# Designing an antibody Fv against an Anabaena glycosyltransferase

The target is a glycosyltransferase from Anabaena sp. FACHB-1237.

Target sequence, possibly a single domain: MQFRVFADDSWWNYSPNQIINKYHLPSRYLLVSNTLAPTKNHFVVLEALKILKERNQSMLVVFTGDIHDYRNPGYYNKFLSCIHEFGLHDYVRILGMIPKGDQFQLLRGSVGLLQPSFFEGWHTGVEEARMLGKTIILSDIQVHQEQDPPNSLFFDPHIAETLAEQILTVFEADLGEHNLEKETIARQSYLHLQLGYARRFLQLADL

Starting Fv, numbered sequentially along each chain: VH: EVKLLESGGGLVKPGGSLKLSCTASGIKLRFQGTSWVRQIPEKRLEWVASINIADDAYYPDSVAGRFTISRDNVRNILYLQMSSLRSEDTALYYCARGEAYDYWGQGTLVTVSS VL: DIVMTQAAFSNPVTLGTSASISCRSTKSLLDSDGETRLYWYLQKPGQSPQLLIYQASNRYSGVPNRFSSSGSGTDFTLRISRVEAEDVGVYYCAQNLETHSTFGGGTKLEIK

Structure prediction before any mutation:
Amino acid sequence: MQFRVFADDSWWNYSPNQIINKYHLPSRYLLVSNTLAPTKNHFVVLEALKILKERNQSMLVVFTGDIHDYRNPGYYNKFLSCIHEFGLHDYVRILGMIPKGDQFQLLRGSVGLLQPSFFEGWHTGVEEARMLGKTIILSDIQVHQEQDPPNSLFFDPHIAETLAEQILTVFEADLGEHNLEKETIARQSYLHLQLGYARRFLQLADL
Amino acid sequence: EVKLLESGGGLVKPGGSLKLSCTASGIKLRFQGTSWVRQIPEKRLEWVASINIADDAYYPDSVAGRFTISRDNVRNILYLQMSSLRSEDTALYYCARGEAYDYWGQGTLVTVSS
Amino acid sequence: DIVMTQAAFSNPVTLGTSASISCRSTKSLLDSDGETRLYWYLQKPGQSPQLLIYQASNRYSGVPNRFSSSGSGTDFTLRISRVEAEDVGVYYCAQNLETHSTFGGGTKLEIK
Repeated sequence: MQFRVFADDSWWNYSPNQIINKYHLPSRYLLVSNTLAPTKNHFVVLEALKILKERNQSMLVVFTGDIHDYRNPGYYNKFLSCIHEFGLHDYVRILGMIPKGDQFQLLRGSVGLLQPSFFEGWHTGVEEARMLGKTIILSDIQVHQEQDPPNSLFFDPHIAETLAEQILTVFEADLGEHNLEKETIARQSYLHLQLGYARRFLQLADL
Repeated sequence: EVKLLESGGGLVKPGGSLKLSCTASGIKLRFQGTSWVRQIPEKRLEWVASINIADDAYYPDSVAGRFTISRDNVRNILYLQMSSLRSEDTALYYCARGEAYDYWGQGTLVTVSS
Repeated sequence: DIVMTQAAFSNPVTLGTSASISCRSTKSLLDSDGETRLYWYLQKPGQSPQLLIYQASNRYSGVPNRFSSSGSGTDFTLRISRVEAEDVGVYYCAQNLETHSTFGGGTKLEIK
């Protein structure tokens, strides 16, 4: 597993607030960072937000990533129509493709990462969130169970109510502060885990 | 629990028509792509129709112009309208979810015979 | 159309040993987004197909870890370690690279 972001420590000298302000975002939001495509299950997020809206709960989900899926033209327009139908204009921001550095800072400044996919390979965004000590809401699929980052919360990707409960849990627990100490501890824990994998690999190779 | 249940199969003469249904529970068809796939027993599976979330429909040449896939998002039912049926359309017809076909129904048998 | 080719029968295996099932496509299944659009299904006797492997190498939720898949481009192999009686059935590979998905002819797993 390779993460170029942690090869250069200069990224954590930046303040996420500058990038949050660049995109005119409030201080608290969940981040979804995927191409807008059917396999990524964006609609379960809208269903969960509709449930939370009906409970008079306010929260924001920020979507980043390519809004065009060549395999499914028209998917983006259906997504927008659903936001309108559910009355979720105040619950959703769609930023499209943004620079990788901005994306990383929005992740650092977020309440957490939300990965709702039906299908994924090993997801680099989940590993980035792990390295940053972020809370991660993950669909309960095999690859996510195998990654199993600390501070993860799982939901059934077919049942929006299970996602709504995890979103509410994350927002109720969040203190609204970016925490550099958490990032430092998470980075050190991640480096220790990589050394543990290397030691086990060398032991197996001696056999 | 996700379930897909096909119905509407039966015996029909060549040149005839038949409309298949797939009733879904545990998922909402309005938020998924779905497909019809057919199988002659102990033979190859063949994709025959797909509809995506935006209601775009796709067909192979073998059925294009004869089959129409549609969806009722309120009743949560997928349809396959078949016309100008031929003996080679005899098969067990499944509905299946998404591009990965991760959920399948039990199938409904269509027999085209004189 | 992309043709998917499988042998009709596997080499017979003893319960508890491993099996391999091969699949070949006439065109590379690597998509422009870096995903390989290959899928494996099992059809047990009297049942509908069930998904085992998606996008070439990923086990679907609930599939035992004794199932694995390898390969790239046009050549793919499904491996079953420690074959169990419940693994009996026909294994299909399929591609979904273009809007027109196609299936292999199926490989029947035989147990001695």

All structures and binding effects described here, however plausible, are computed rather than measured.

## Design 1

Q: What happens when heavy Ala54Leu and Arg97Lys are combined with light Tyr54Phe and Arg59Tyr?

A: The design scores below the starting Fv, which remains the working design. Light Phe54 still lies against target Phe119, but lacks the hydroxyl for a hydrogen bond to the target's Glu120 backbone. Light Tyr59 gives up a salt bridge to target Glu146, and heavy Lys97 loses arginine's packing with target Phe118 and hydrogen bond to His158. These losses probably outweigh gains such as heavy Leu54 reaching target Lys78, though no single substitution can be blamed.

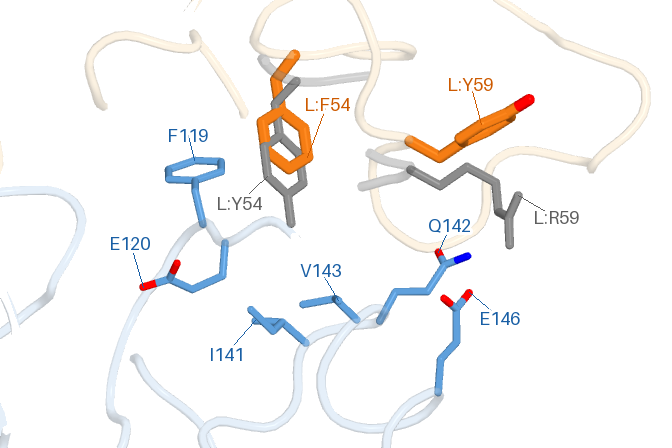
Light Tyr54Phe and Arg59Tyr near target Phe119, Glu120, Gln142 and Glu146, with old side chains gray, new ones orange and target residues blue. Throughout, dashed lines are the polar contacts of just the one model drawn; the text counts only contacts that most of the models share.

## Design 2

Q: What does light Ser32Thr do in CDR-L1?

A: It is predicted to be harmless but brings no gain, and is not kept. Both side chains only graze target Tyr70, so the extra methyl group seems to have little to act on.

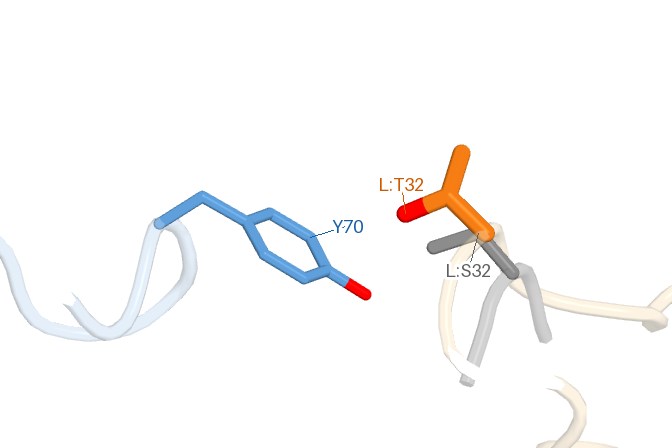
Light Ser32Thr beside target Tyr70.

## Design 3

Q: How does heavy Asn52Gln fare in CDR-H2?

A: It is predicted to be helpful and enters the working design. Asparagine hardly reaches target Asn72. Glutamine packs against that residue and hydrogen-bonds both to it and to the backbone of target Arg71. One more methylene apparently brings the same amide within range of this loop.

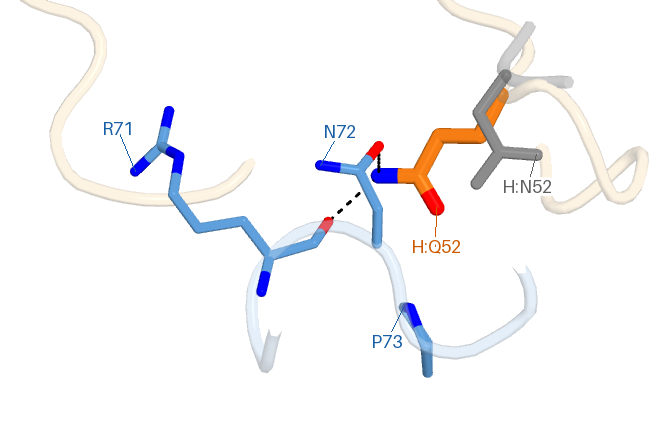
Heavy Asn52Gln with target Arg71, Asn72 and Pro73.

## Design 4

Q: What follows from reversing a CDR-H2 charge with heavy Asp56Arg?

A: The result scores about level with the working design, so aspartate stays. Arginine rests against target Pro73, which aspartate only brushes, and neighboring heavy Asp55 gains a salt bridge to target Lys78. The contacts do not explain why these additions bring no benefit.

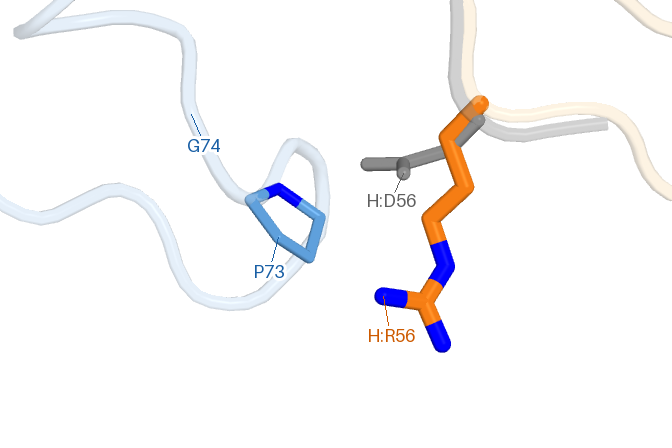
Heavy Asp56Arg beside target Pro73 and Gly74.

## Design 5

Q: What is the effect of heavy Arg97Leu together with light Asp31Glu, Tyr54Thr and Asn58Ser?

A: This is expected to be a far weaker binder, and it is dropped. In CDR-H3, heavy Leu97 loses arginine's hold on target Phe118 and His158. Light Thr54 keeps contact with target Phe119 but loses the Glu120 backbone bond, while light Ser61 and Gly62 lose their bonds to target Gln142. Light Glu31 preserves the polar links to target Tyr70 and Arg71, and light position 58 stays marginal. The losses suggest heavy 97 and light 54 as causes, but neither is isolated.

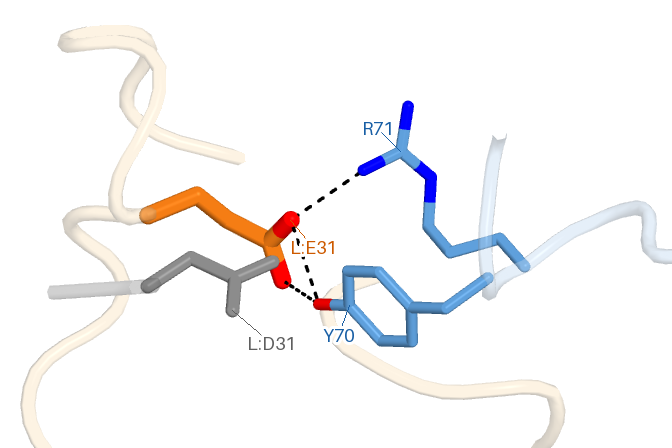
Light Asp31Glu with target Tyr70 and Arg71.

## Design 6

Q: What comes of heavy Phe31Gly in CDR-H1?

A: It scores far below the working design and is discarded. Phenylalanine nestles against Phe43, Glu47 and Cys82 on the target's helices. With glycine, the Fv cannot be placed reliably on the target. The ring may be an anchor, although glycine could also loosen the loop.

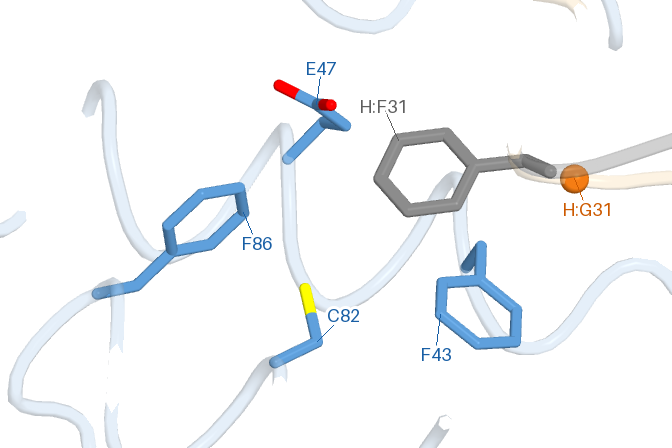
Heavy Phe31Gly among target Phe43, Glu47, Cys82 and Phe86.

## Design 7

Q: And what about heavy Phe31Val at the same position?

A: Valine is also predicted to be very harmful, so phenylalanine stays. Again the binding arrangement is uncertain. Valine is hydrophobic and less flexible than glycine, which suggests that the patch around target Phe43 and Cys82 needs the ring's size and shape.

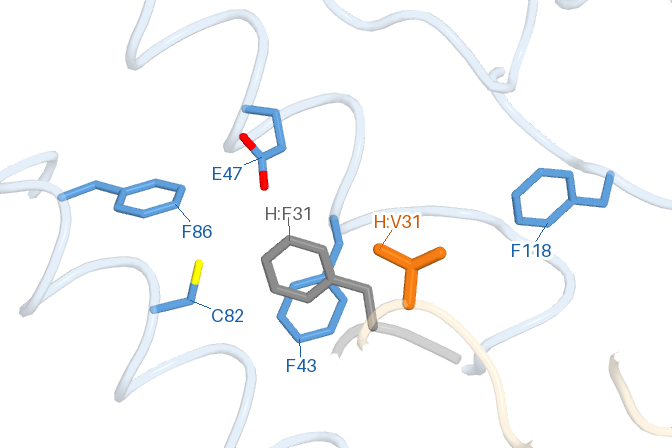
Heavy Phe31Val with target Phe43, Glu47, Cys82, Phe86 and Phe118.

## Design 8

Q: How does CDR-H1 respond to heavy Lys28Tyr?

A: A much weaker binder is expected, and lysine is retained. Lysine lies along target Glu47 and forms a salt bridge with it, whereas neutral tyrosine scarcely meets it. Losing both charge pairing and packing is the likely cost.

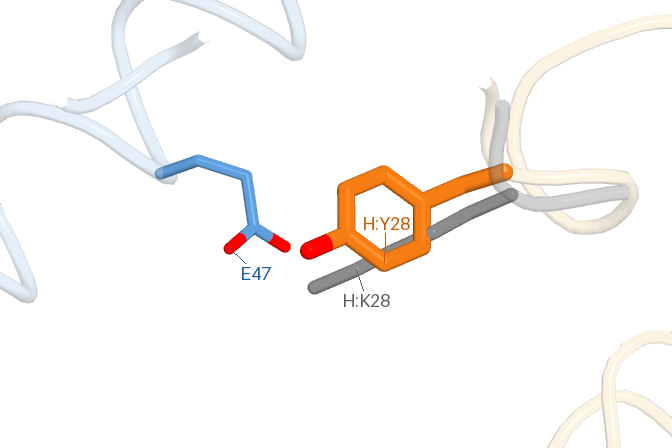
Heavy Lys28Tyr beside target Glu47.

## Design 9

Q: What do heavy Gly26Leu, Phe31Leu and Ile53Leu do alongside light Tyr54His?

A: Together they score far below the working design, and none is kept. In the working design, heavy Gly26 skims target His158, heavy Phe31 meets the Phe43 patch, heavy Ile53 packs against target Pro38, Tyr75 and Lys78, and light Tyr54 holds target Phe119 and Glu120. The new complex is too uncertain for its contacts to be read. Losing Phe31 is a plausible cause, given designs 6 and 7, but the other substitutions may contribute.

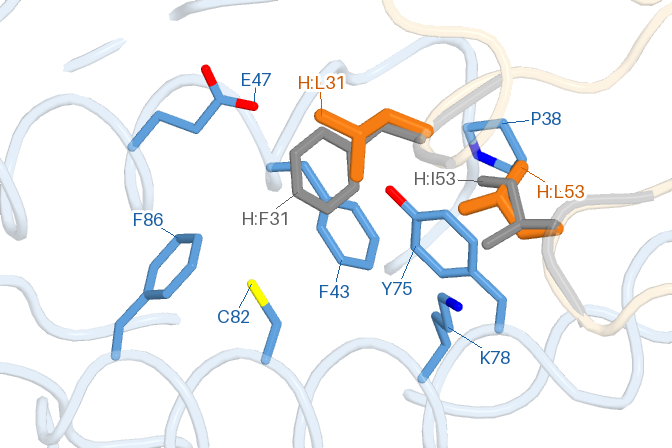
Heavy Ile53Leu and Phe31Leu near target Pro38, Phe43, Tyr75, Lys78 and Cys82.

## Design 10

Q: Where does light Asn96Asp in CDR-L3 lead?

A: It scores above the working design and is carried forward. The backbone hydrogen bond to target Arg71 persists, and aspartate adds a salt bridge to the same residue. The gain probably comes from supplying a complementary charge with almost no change in shape.

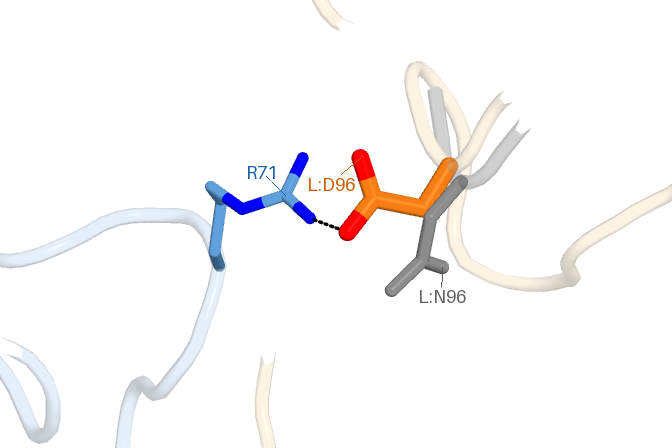
Light Asn96Asp beside target Arg71.

## Design 11

Q: What results from heavy Arg30Glu, Gln32Asn and Ala54Gly plus light Glu98Gly?

A: The combination is expected to be a stronger binder and becomes the working design. Heavy Arg30 pairs with target Glu85 but sits near the positive Lys78. Glutamate reverses this, packing and pairing with Lys78 while sitting near the negative Glu85. Light Gly98 gains a backbone hydrogen bond to target Arg71, where glutamate has no lasting contact. Heavy Gly54 eases away from target Gly74, and heavy position 32 still only grazes target Phe118.

Elsewhere, the hydrogen bond to target His158 passes from heavy Arg97 to heavy Tyr103, and light Asp31 loses its salt bridge to target Arg71. With so many trades, credit belongs only to the set.

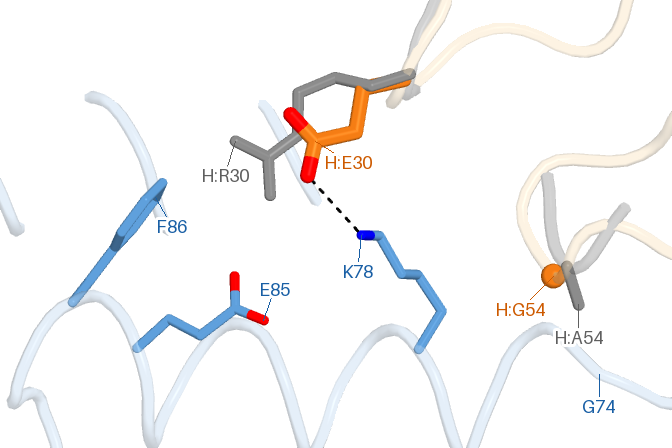
Heavy Arg30Glu and Ala54Gly with target Gly74, Lys78, Glu85 and Phe86.

## Design 12

Q: How does heavy Asp102Leu play out in CDR-H3?

A: It is predicted to be harmful, so aspartate remains. Either side chain packs against target Phe119, and leucine gains no new partner despite being more hydrophobic. Heavy Lys28 loses its packing with target Glu47, which may signal an indirect shift, but the local contacts do not explain the decline.

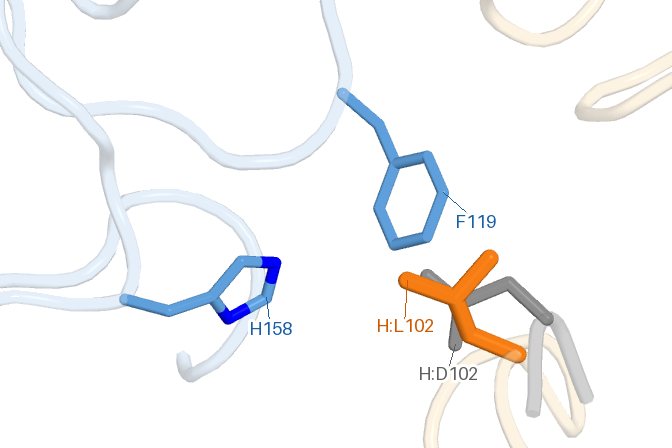
Heavy Asp102Leu near target Phe119 and His158.

## Design 13

Q: What does heavy Asp56Leu do in CDR-H2?

A: Predicted binding is essentially unchanged, and the substitution is left out. Like arginine in design 4, leucine turns a glancing contact with target Pro73 into packing. Negative, positive and nonpolar side chains all score alike, so this position seems to contribute little.

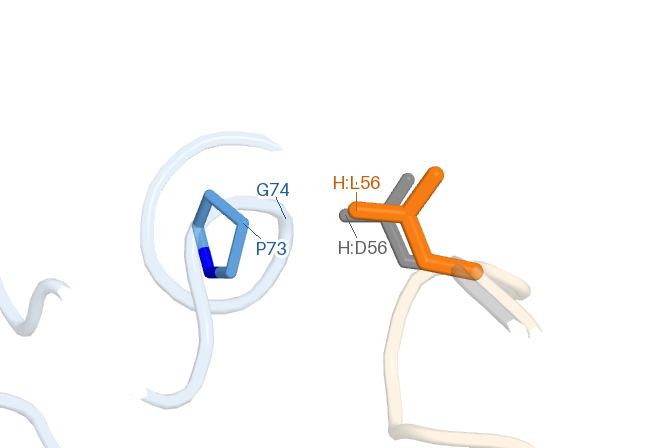
Heavy Asp56Leu beside target Pro73 and Gly74.

## Design 14

Q: What happens with heavy Phe31Tyr and Gly54Lys combined with light Tyr54Gln and Arg59Lys?

A: The set is predicted to be very harmful and is rejected. No dependable complex emerges, so any explanation is tentative. Heavy Tyr31 would bring a hydroxyl to the largely nonpolar patch of target Phe43, Cys82 and Phe86, and heavy Lys54 would put a positive charge near target Lys78. The light substitutions risk the bond to target Glu120 and the salt bridge to Glu146.

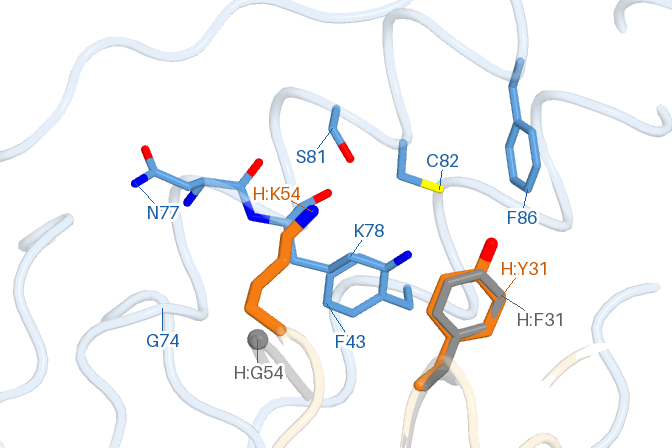
Heavy Phe31Tyr and Gly54Lys, overlaid on the working design's pose, near target Phe43, Gly74, Lys78, Cys82 and Phe86.

## The final design

Design 11 is the best overall and scores far above the starting Fv. It carries heavy Arg30Glu, Gln32Asn, Asn52Gln and Ala54Gly, with light Asn96Asp and Glu98Gly, and its interface is predicted with confidence.

Final Fv: VH: EVKLLESGGGLVKPGGSLKLSCTASGIKLEFNGTSWVRQIPEKRLEWVASIQIGDDAYYPDSVAGRFTISRDNVRNILYLQMSSLRSEDTALYYCARGEAYDYWGQGTLVTVSS VL: DIVMTQAAFSNPVTLGTSASISCRSTKSLLDSDGETRLYWYLQKPGQSPQLLIYQASNRYSGVPNRFSSSGSGTDFTLRISRVEAEDVGVYYCAQDLGTHSTFGGGTKLEIK

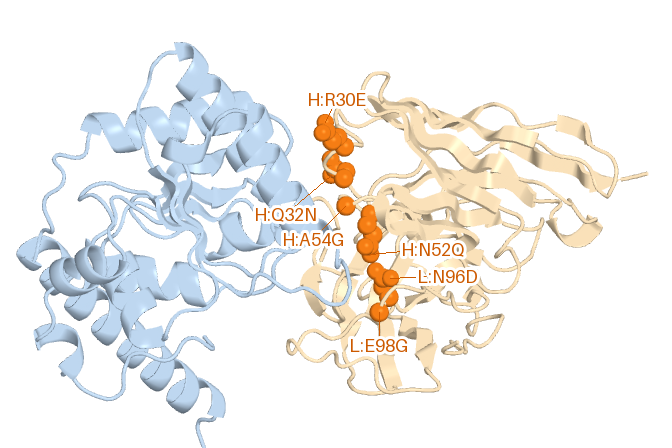
The whole final complex, with the target pale blue, the binder pale orange and side chains that differ from the start as orange spheres.

## What this target wants from a binder

On the target's helices, the predictions favor phenylalanine at heavy 31 against Phe43, Cys82 and Phe86, and lysine at heavy 28 against Glu47. At the target's Arg71 and Asn72 loop, they favor glutamine's longer reach at heavy 52 and a negative charge at light 96.

Evidence from combined substitutions is less direct. It supports keeping light Tyr54 against target Phe119 and Glu120, light Arg59 against target Glu146, and heavy Arg97 against target Phe118. Heavy Glu30, Asn32 and Gly54 and light Gly98 are favored as a group.

The predictions argue against shrinking heavy Phe31, trading heavy Lys28 for a neutral ring, or putting leucine at heavy 102. Heavy 56 and light 32 tolerate the substitutions tried, but none of these improves predicted binding, even where contact increases.